Editing a nanobody against a phosphopantetheine attachment site

The target was a phosphopantetheine attachment site from Actinomycetes.

Target sequence: MTEQAWTAPFEETLRRYLTLLPPGTPISEDLSLATYGVDSLATVSLLLDLEEAFDVTFPDHLLTESTFATPAGLWAVIDSLLVHDSAR

Starting nanobody, numbered sequentially along the chain: EVQLVESGGGLVKPGGSLRLSCAASGFTFSTYIMAWFRQAPGKEREFVSAIFTDGRALYADSVKGRFTISRDNAKNSLYLQMNSLRAEDTAVYYCAAFRYRPGYGRGRRGVVWGQGTLVTVSS

Predicted structure:
Amino acid sequence: MTEQAWTAPFEETLRRYLTLLPPGTPISEDLSLATYGVDSLATVSLLLDLEEAFDVTFPDHLLTESTFATPAGLWAVIDSLLVHDSAR
Amino acid sequence: EVQLVESGGGLVKPGGSLRLSCAASGFTFSTYIMAWFRQAPGKEREFVSAIFTDGRALYADSVKGRFTISRDNAKNSLYLQMNSLRAEDTAVYYCAAFRYRPGYGRGRRGVVWGQGTLVTVSS
């Protein structure tokens, strides 16, 4: 099933940072996070919130602005980290 | 009183290197996320790099591979090693400090800025 590309906790965390997206608007996979409120300082906070929410740690090579460009790209990193982590 | 003082700016030729420093005082340095921003004439201030309290670093795509951010918590100092400099790197570089606040989205509260140091990359 591909009805939802990511989990509800991911979407809930992301919506706290999408301050320029009207409430209730669906988050598309290719939505520009920067356009809808995720500037560089918000990106730092979003990263740490996601690491806490999913109990993961982003490796250094993925800490780039492009990693935080879209919801799908960001989720793909988290999902990959969950697959390689023994804790779920 | 919280203060951030940048130094190390100057004139350098394209392809050259500079190392910027930021001396911090008035707060517990090790608990703050530190960052570099820059502002070119006529442009908005833009993100360059941040270093987290655990030492991981985030880079703007335009500087990744050329710039290295680091911190020395014992000296309350933040650094930016800039290599392979280009004309578009010309800007006033600012040190910034802030603390992470769990559960908050976009916020400017508690961001401390330095006065800036000028970097000019020119033939």

All structures and binding outcomes here were predicted by computation, and none came from an assay.

The first variant changed the binder's I to W at position 33 and Y to F at position 104. I33 had rested against target V44, while Y104 had only grazed target Y17 and D49. The pair appeared to impair predicted binding severely, so the starting design remained the running best. No reliable pose emerged. The bulky tryptophan may have crowded V44, though its effect was not isolated.

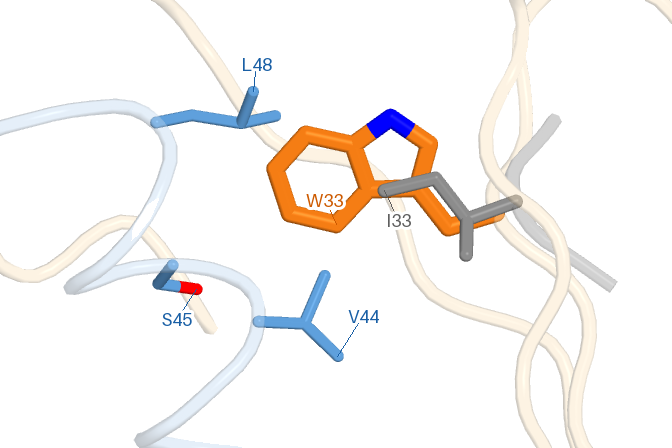
I to W at position 33, with the old side chain gray, the new one orange, and target V44, S45 and L48 blue. These views use one predicted model apiece and draw its polar contacts as dashes; some don't hold up in repeat predictions, and the text doesn't count them.

The next variant combined F to S at position 52, R to L at position 99 and G to S at position 103. F52 had covered target V44, L47 and L48, R99 had no steady partner, and the G103 backbone had hydrogen-bonded to target D49. The computed binding call was a large loss. The binder could not be placed with confidence, perhaps because serine was too small and polar for that hydrophobic patch.

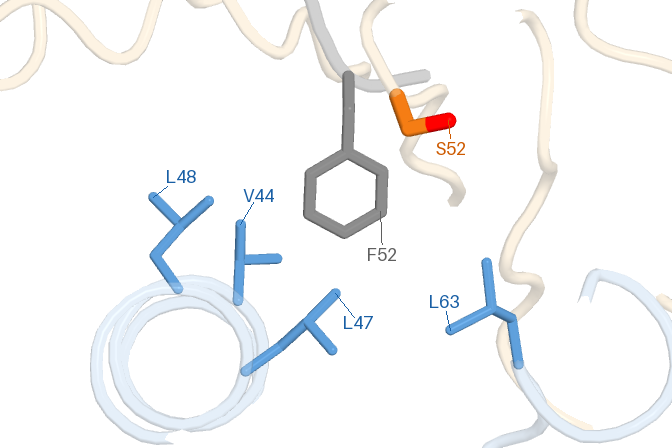
F to S at position 52, beside target V44, L47, L48 and L63.

F to N at position 52 was then paired with R to G at position 56. Near the hydrophobic contacts of F52, R56 had formed a salt bridge with target E51, hydrogen-bonded to the backbone of target F58 and leaned on target L63. As a result of these edits, predicted affinity fell sharply. No dependable complex was modelled, plausibly because nonpolar cover and a charged anchor were removed together.

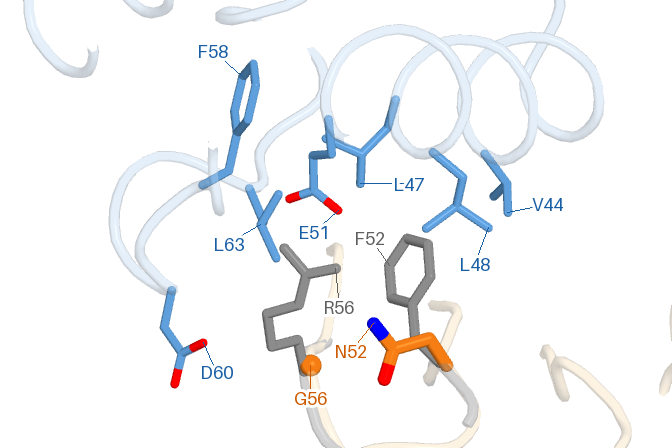
R to G at position 56 and F to N at position 52, overlaid on the earlier pose near target V44, L48, E51 and F58.

Another variant made R to N at position 56, L to T at position 58 and R to I at position 108. R56 had paired with target E51, L58 had touched target L63 and T64, and R108 had no lasting contact. The set appeared to weaken predicted binding greatly and gave no trustworthy pose. Asparagine lacks arginine's reach and charge, and threonine offers less nonpolar surface than leucine, so either could have contributed.

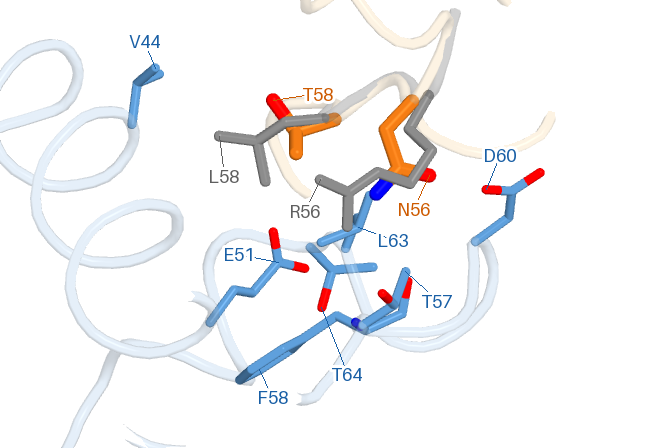
R to N at position 56 and L to T at position 58, overlaid on the earlier pose near target E51, L63 and T64.

Next came I to V at position 33 with F to S at position 52. Both original residues had met target V44, and F52 had also reached L47 and L48. The predicted binding call was a heavy loss. The placement was uncertain, but shrinking both side chains probably left this patch poorly covered.

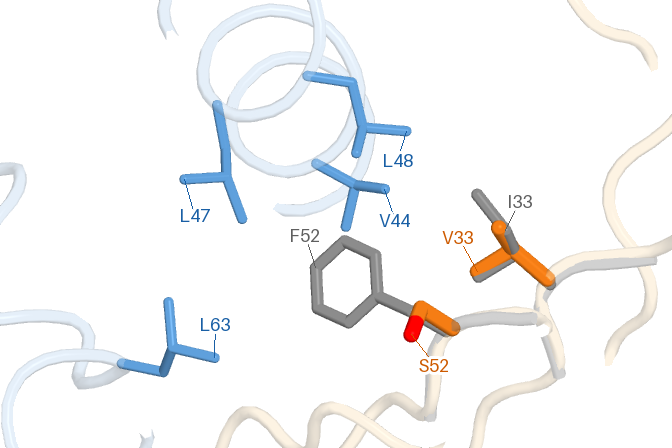
F to S at position 52 and I to V at position 33, overlaid on the earlier pose near target V44, L47 and L48.

The starting design then received L to F at position 58 and G to T at position 107. L58 had lain against target L63 and T64, while G107 had no steady contact. As a result, predicted affinity increased, and this variant became the running best. Binder F58 kept the leucine's partners and added target T43, E65 and F68, and neighbouring binder Y59 gained a hydrogen bond between its backbone and that of target L63. T107 only brushed target L41 and S45. The larger ring likely filled its site better, although the two edits were not tested apart.

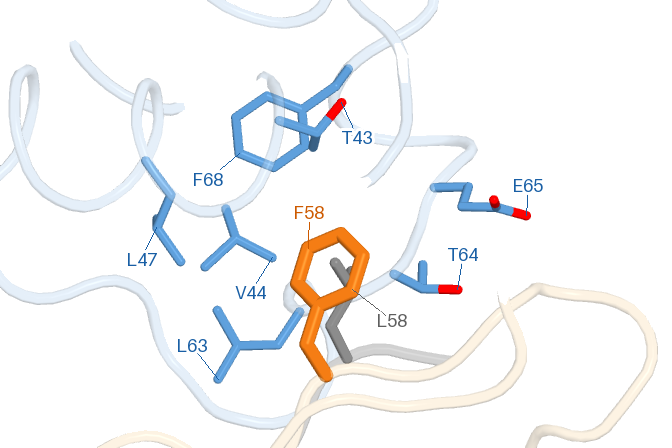
L to F at position 58, among target T43, L63, T64, E65 and F68.

On that background came F to L at position 52, G to P at position 105 and R to L at position 106. F52 had covered target V44, L47 and L48, G105 had skimmed target R16 and Y17, and R106 had formed a salt bridge with target D39. The edits appeared to improve predicted binding, and all three entered the running best.

L106 settled against target L41, V44 and S45, with a backbone hydrogen bond to S45, and P105 met target Y17. L52 touched its patch only lightly, while binder F37 lost target L41 and binder F98 lost target V44. The new packing from the CDR3 loop, perhaps stiffened by proline, may have outweighed these losses and the missing salt bridge.

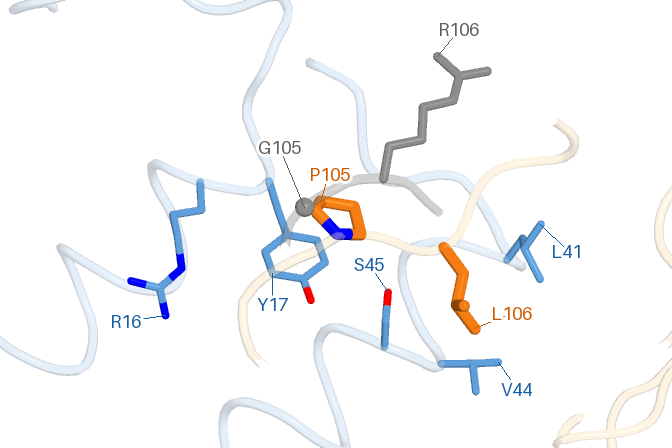
R to L at position 106 and G to P at position 105, with the old binder overlaid on the new pose near target Y17, L41, V44 and S45.

The following variant made F to Q at position 98, P to N at position 105 and T to V at position 107. F98 had pressed on target L41, P105 had met target Y17, and T107 had grazed L41. The computed binding call was a loss, so the edits were dropped. N105 kept Y17 and hydrogen-bonded to the target R16 backbone, and V107 reached target L41 and A42. However, Q98 made only faint contact, and binder L106 lost its packing on target L41 and V44 and its bond to S45. Disturbing that hydrophobic cluster may have cost more than the new contacts returned.

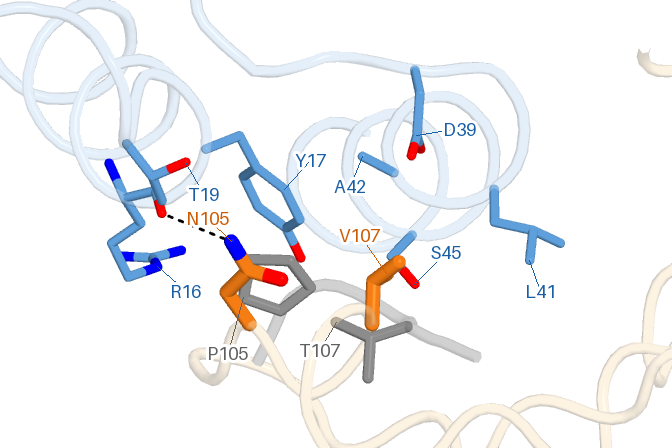
P to N at position 105 and T to V at position 107, near target R16, Y17, L41 and A42.

Next were L to Y at position 52, F to L at position 58 and Y to N at position 100. L52 had skimmed target V44, L47 and L48, and binder F58 had engaged target T43, L63 and F68. Y100 had lain across target S45, L48 and D49, hydrogen-bonding to the side chain and backbone of D49. As a result of the edits, expected affinity dropped steeply, with no reliable pose. Removing two well-seated rings was a plausible cause.

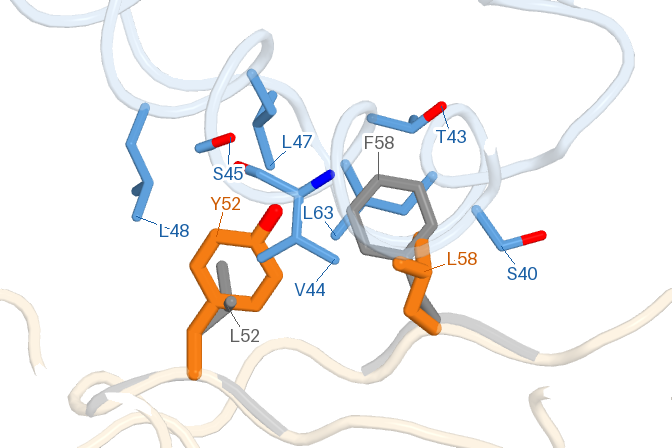
F to L at position 58 and L to Y at position 52, overlaid on the earlier pose near target T43, V44, L47 and L63.

R to N at position 101 was tried with L to W at position 106. R101 had brushed target D49, and L106 had sat on target L41, V44 and S45. The pair appeared to leave predicted binding about the same and was not kept. N101 had no steady partner. W106 contacted target Y17, L41, A42 and S45, and binder R108 gained a salt bridge with target D39, but binder G103 lost its bond to D49 and P105 left Y17. Gains and losses seemingly cancelled.

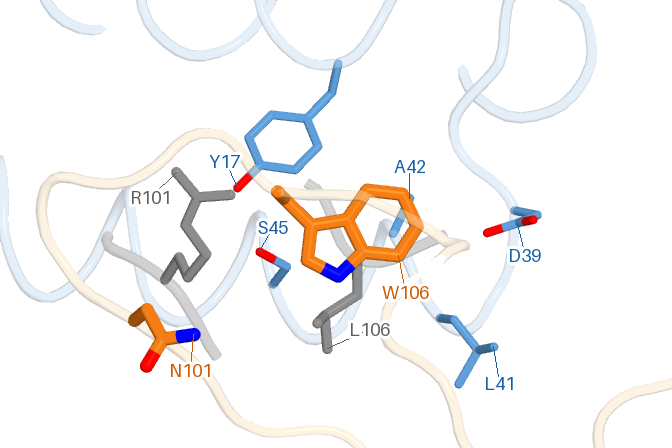
L to W at position 106 and R to N at position 101, with the old binder overlaid on the new pose near target Y17, L41, A42 and S45.

Another variant joined A to K at position 57 with Y to L at position 100. A57 had grazed target L63, while Y100 had spanned target S45, L48 and D49. The predicted binding call was a loss. K57 remained marginal, and L100 kept S45 and L48 but no longer engaged D49. Binder I33 also lost target V44, and L106 lost its packing on S45. Leucine's side chain cannot hydrogen-bond, which likely explained part of the decline.

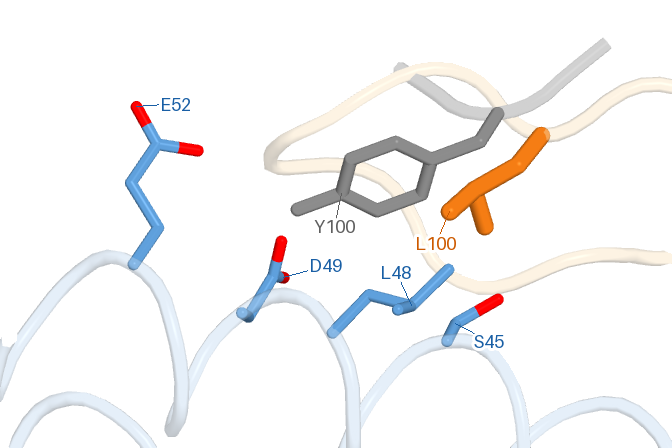
Y to L at position 100, beside target S45, L48, D49 and E52.

Then came R to E at position 101 and V to G at position 111. R101 had made glancing contact with target D49, and V111 had no steady partner. As a result, predicted affinity rose, and both edits joined the running best. E101 still only grazed D49 and G111 gained no partner, so the contacts did not explain the improvement.

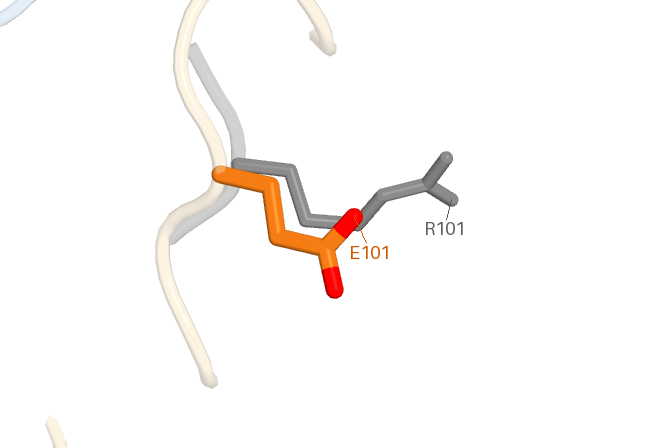
R to E at position 101 of the binder.

That design received L to G at position 106 and T to G at position 107. L106 had covered target L41, V44 and S45, and T107 had brushed L41. The edits appeared to impair predicted binding greatly. G106 held no steady contact, and G107 merely skimmed S45. Adjacent glycines probably loosened the loop as well as removing its hydrophobic anchor.

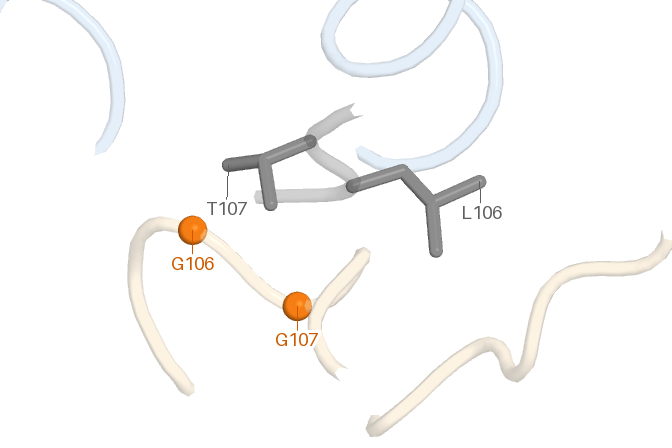
L to G at position 106 and T to G at position 107, with the old binder overlaid on the new pose.

The next variant made R to F at position 56, Y to R at position 100 and G to A at position 103. R56 had bonded to target E51 and F58, and Y100 and G103 to target D49. The computed binding call was a large loss. No convincing pose formed, possibly because both polar attachment points were disturbed at once.

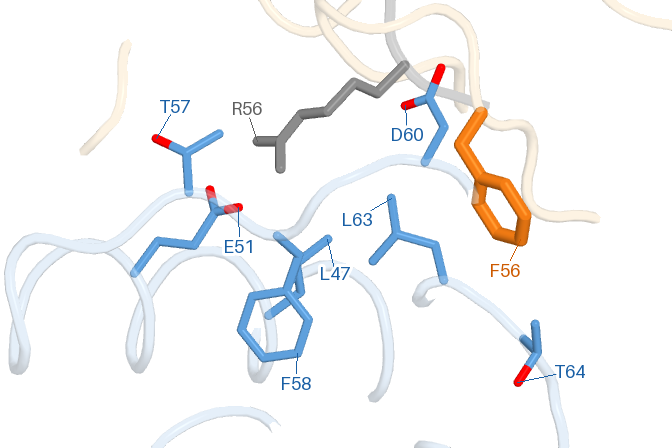
R to F at position 56, near target E51, F58 and L63.

F to V at position 98, Y to Q at position 100 and L to W at position 106 followed. F98 and L106 had shared target L41, and Y100 had held target S45, L48 and D49. With these edits, modelled affinity decreased sharply. V98 kept L41, but neither Q100 nor W106 made steady contact, and binder G103 and P105 lost their partners. Since W106 had been tolerated in another combination, the loss of the rings at 98 and 100 was the likelier cause.

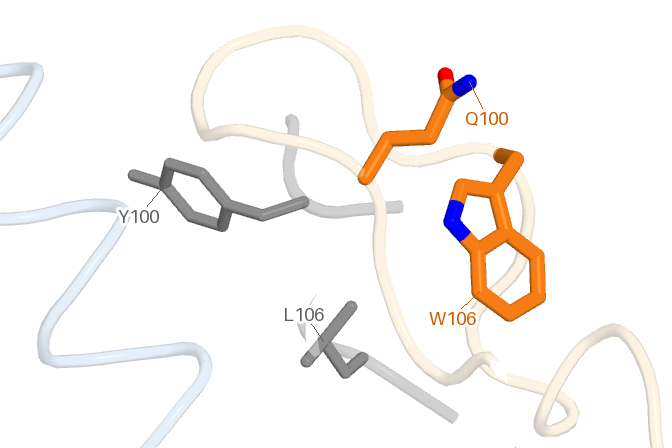
L to W at position 106 and Y to Q at position 100, with the old binder overlaid on the new pose.

Another set comprised L to S at position 52, F to Y at position 98 and P to L at position 102. L52 had lightly touched target V44, L47 and L48, F98 had rested on target L41, and P102 had grazed target D49 and E52. The set appeared to harm predicted binding severely. Without a dependable pose the cause was unclear, although the result matched the earlier variants with a polar residue at 52.

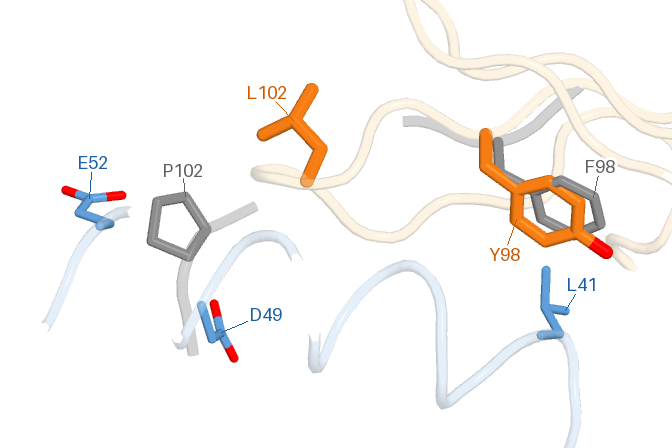
F to Y at position 98 and P to L at position 102, overlaid on the earlier pose near target L41, D49 and E52.

R to A at position 56 was combined with Y to W at position 104. R56 had engaged target E51, F58 and L63, whereas Y104 had skimmed target Y17, S45 and D49. The predicted binding call was a steep loss. The binder shifted, neither new residue held a contact, and binder F58 lost target L47. This suggested that the arginine had helped fix the binder's orientation.

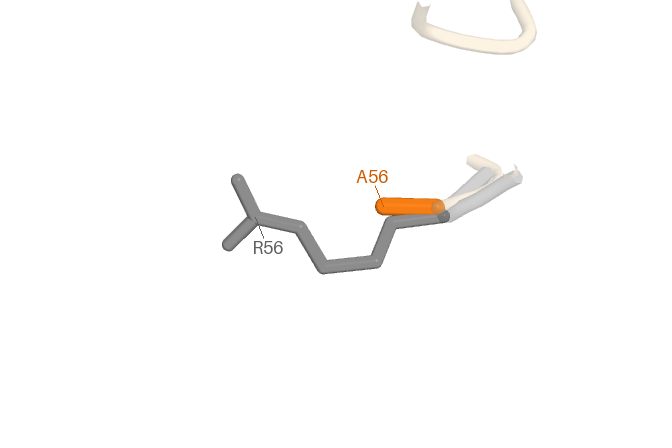
R to A at position 56, with the old binder overlaid on the new pose.

A to Y at position 50 was paired with P to K at position 102. A50 had brushed target V44, and P102 had brushed target D49 and E52. As a result, predicted affinity decreased. Y50 lay against target S40, L41 and V44 and hydrogen-bonded to the first two, while K102 formed a salt bridge with target E52. Yet binder I33 and F58 both lost V44, and F58 traded target L47 for T64 and E65. The tyrosine may have wedged apart better packing than it supplied.

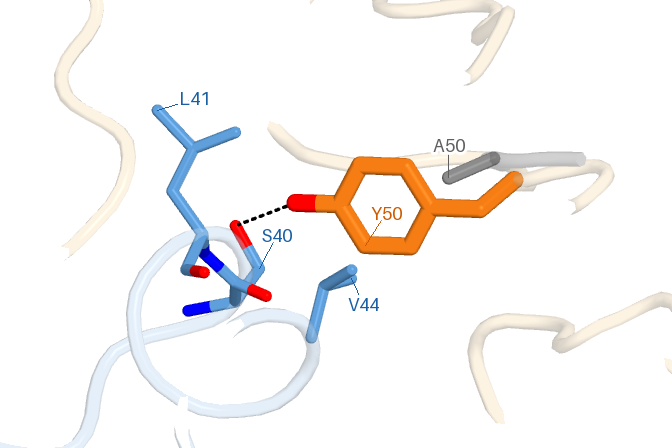
A to Y at position 50, beside target S40, L41 and V44.

The best design overall carried L52, F58, E101, P105, L106, T107 and G111. It was predicted to bind far better than the start, with a confidently modelled interface.

Final sequence: EVQLVESGGGLVKPGGSLRLSCAASGFTFSTYIMAWFRQAPGKEREFVSAILTDGRAFYADSVKGRFTISRDNAKNSLYLQMNSLRAEDTAVYYCAAFRYEPGYPLTRRGGVWGQGTLVTVSS

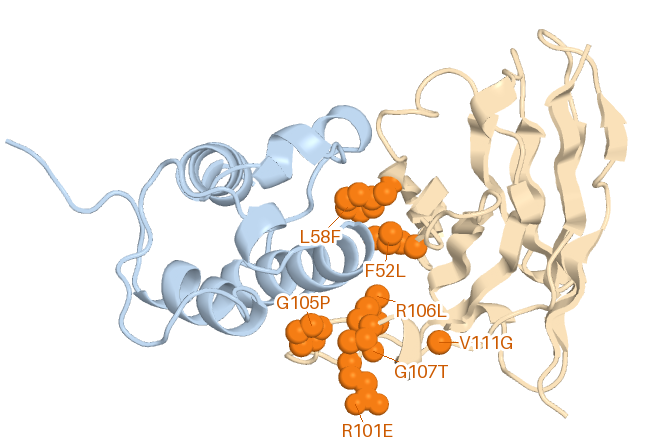
The final complex, with the target pale blue, the binder pale orange and side chains that differ from the start as orange spheres.

The predictions favored hydrophobic cover over the target's helical face, held in place by polar anchors. The preferred binder had phenylalanine at 58 against target T43, V44, L47, L63 and F68, and a sizeable nonpolar residue at 106 against target L41 and S45. Binder I33, F37, F47, F98 and P105 supplied the surrounding packing. The anchors were arginine at 56, reaching target E51 and the target F58 backbone, and tyrosine at 100, which shared target D49 with the backbone of binder G103.

The predictions disfavored polar residues at 52, where phenylalanine or leucine served, as well as replacing R56 or Y100, placing glycines at both 106 and 107, and adding bulky rings at 33 or 50. Because every variant combined edits, these preferences remained inferences. New hydrogen bonds and salt bridges brought no predicted gain in several variants that also lost established packing.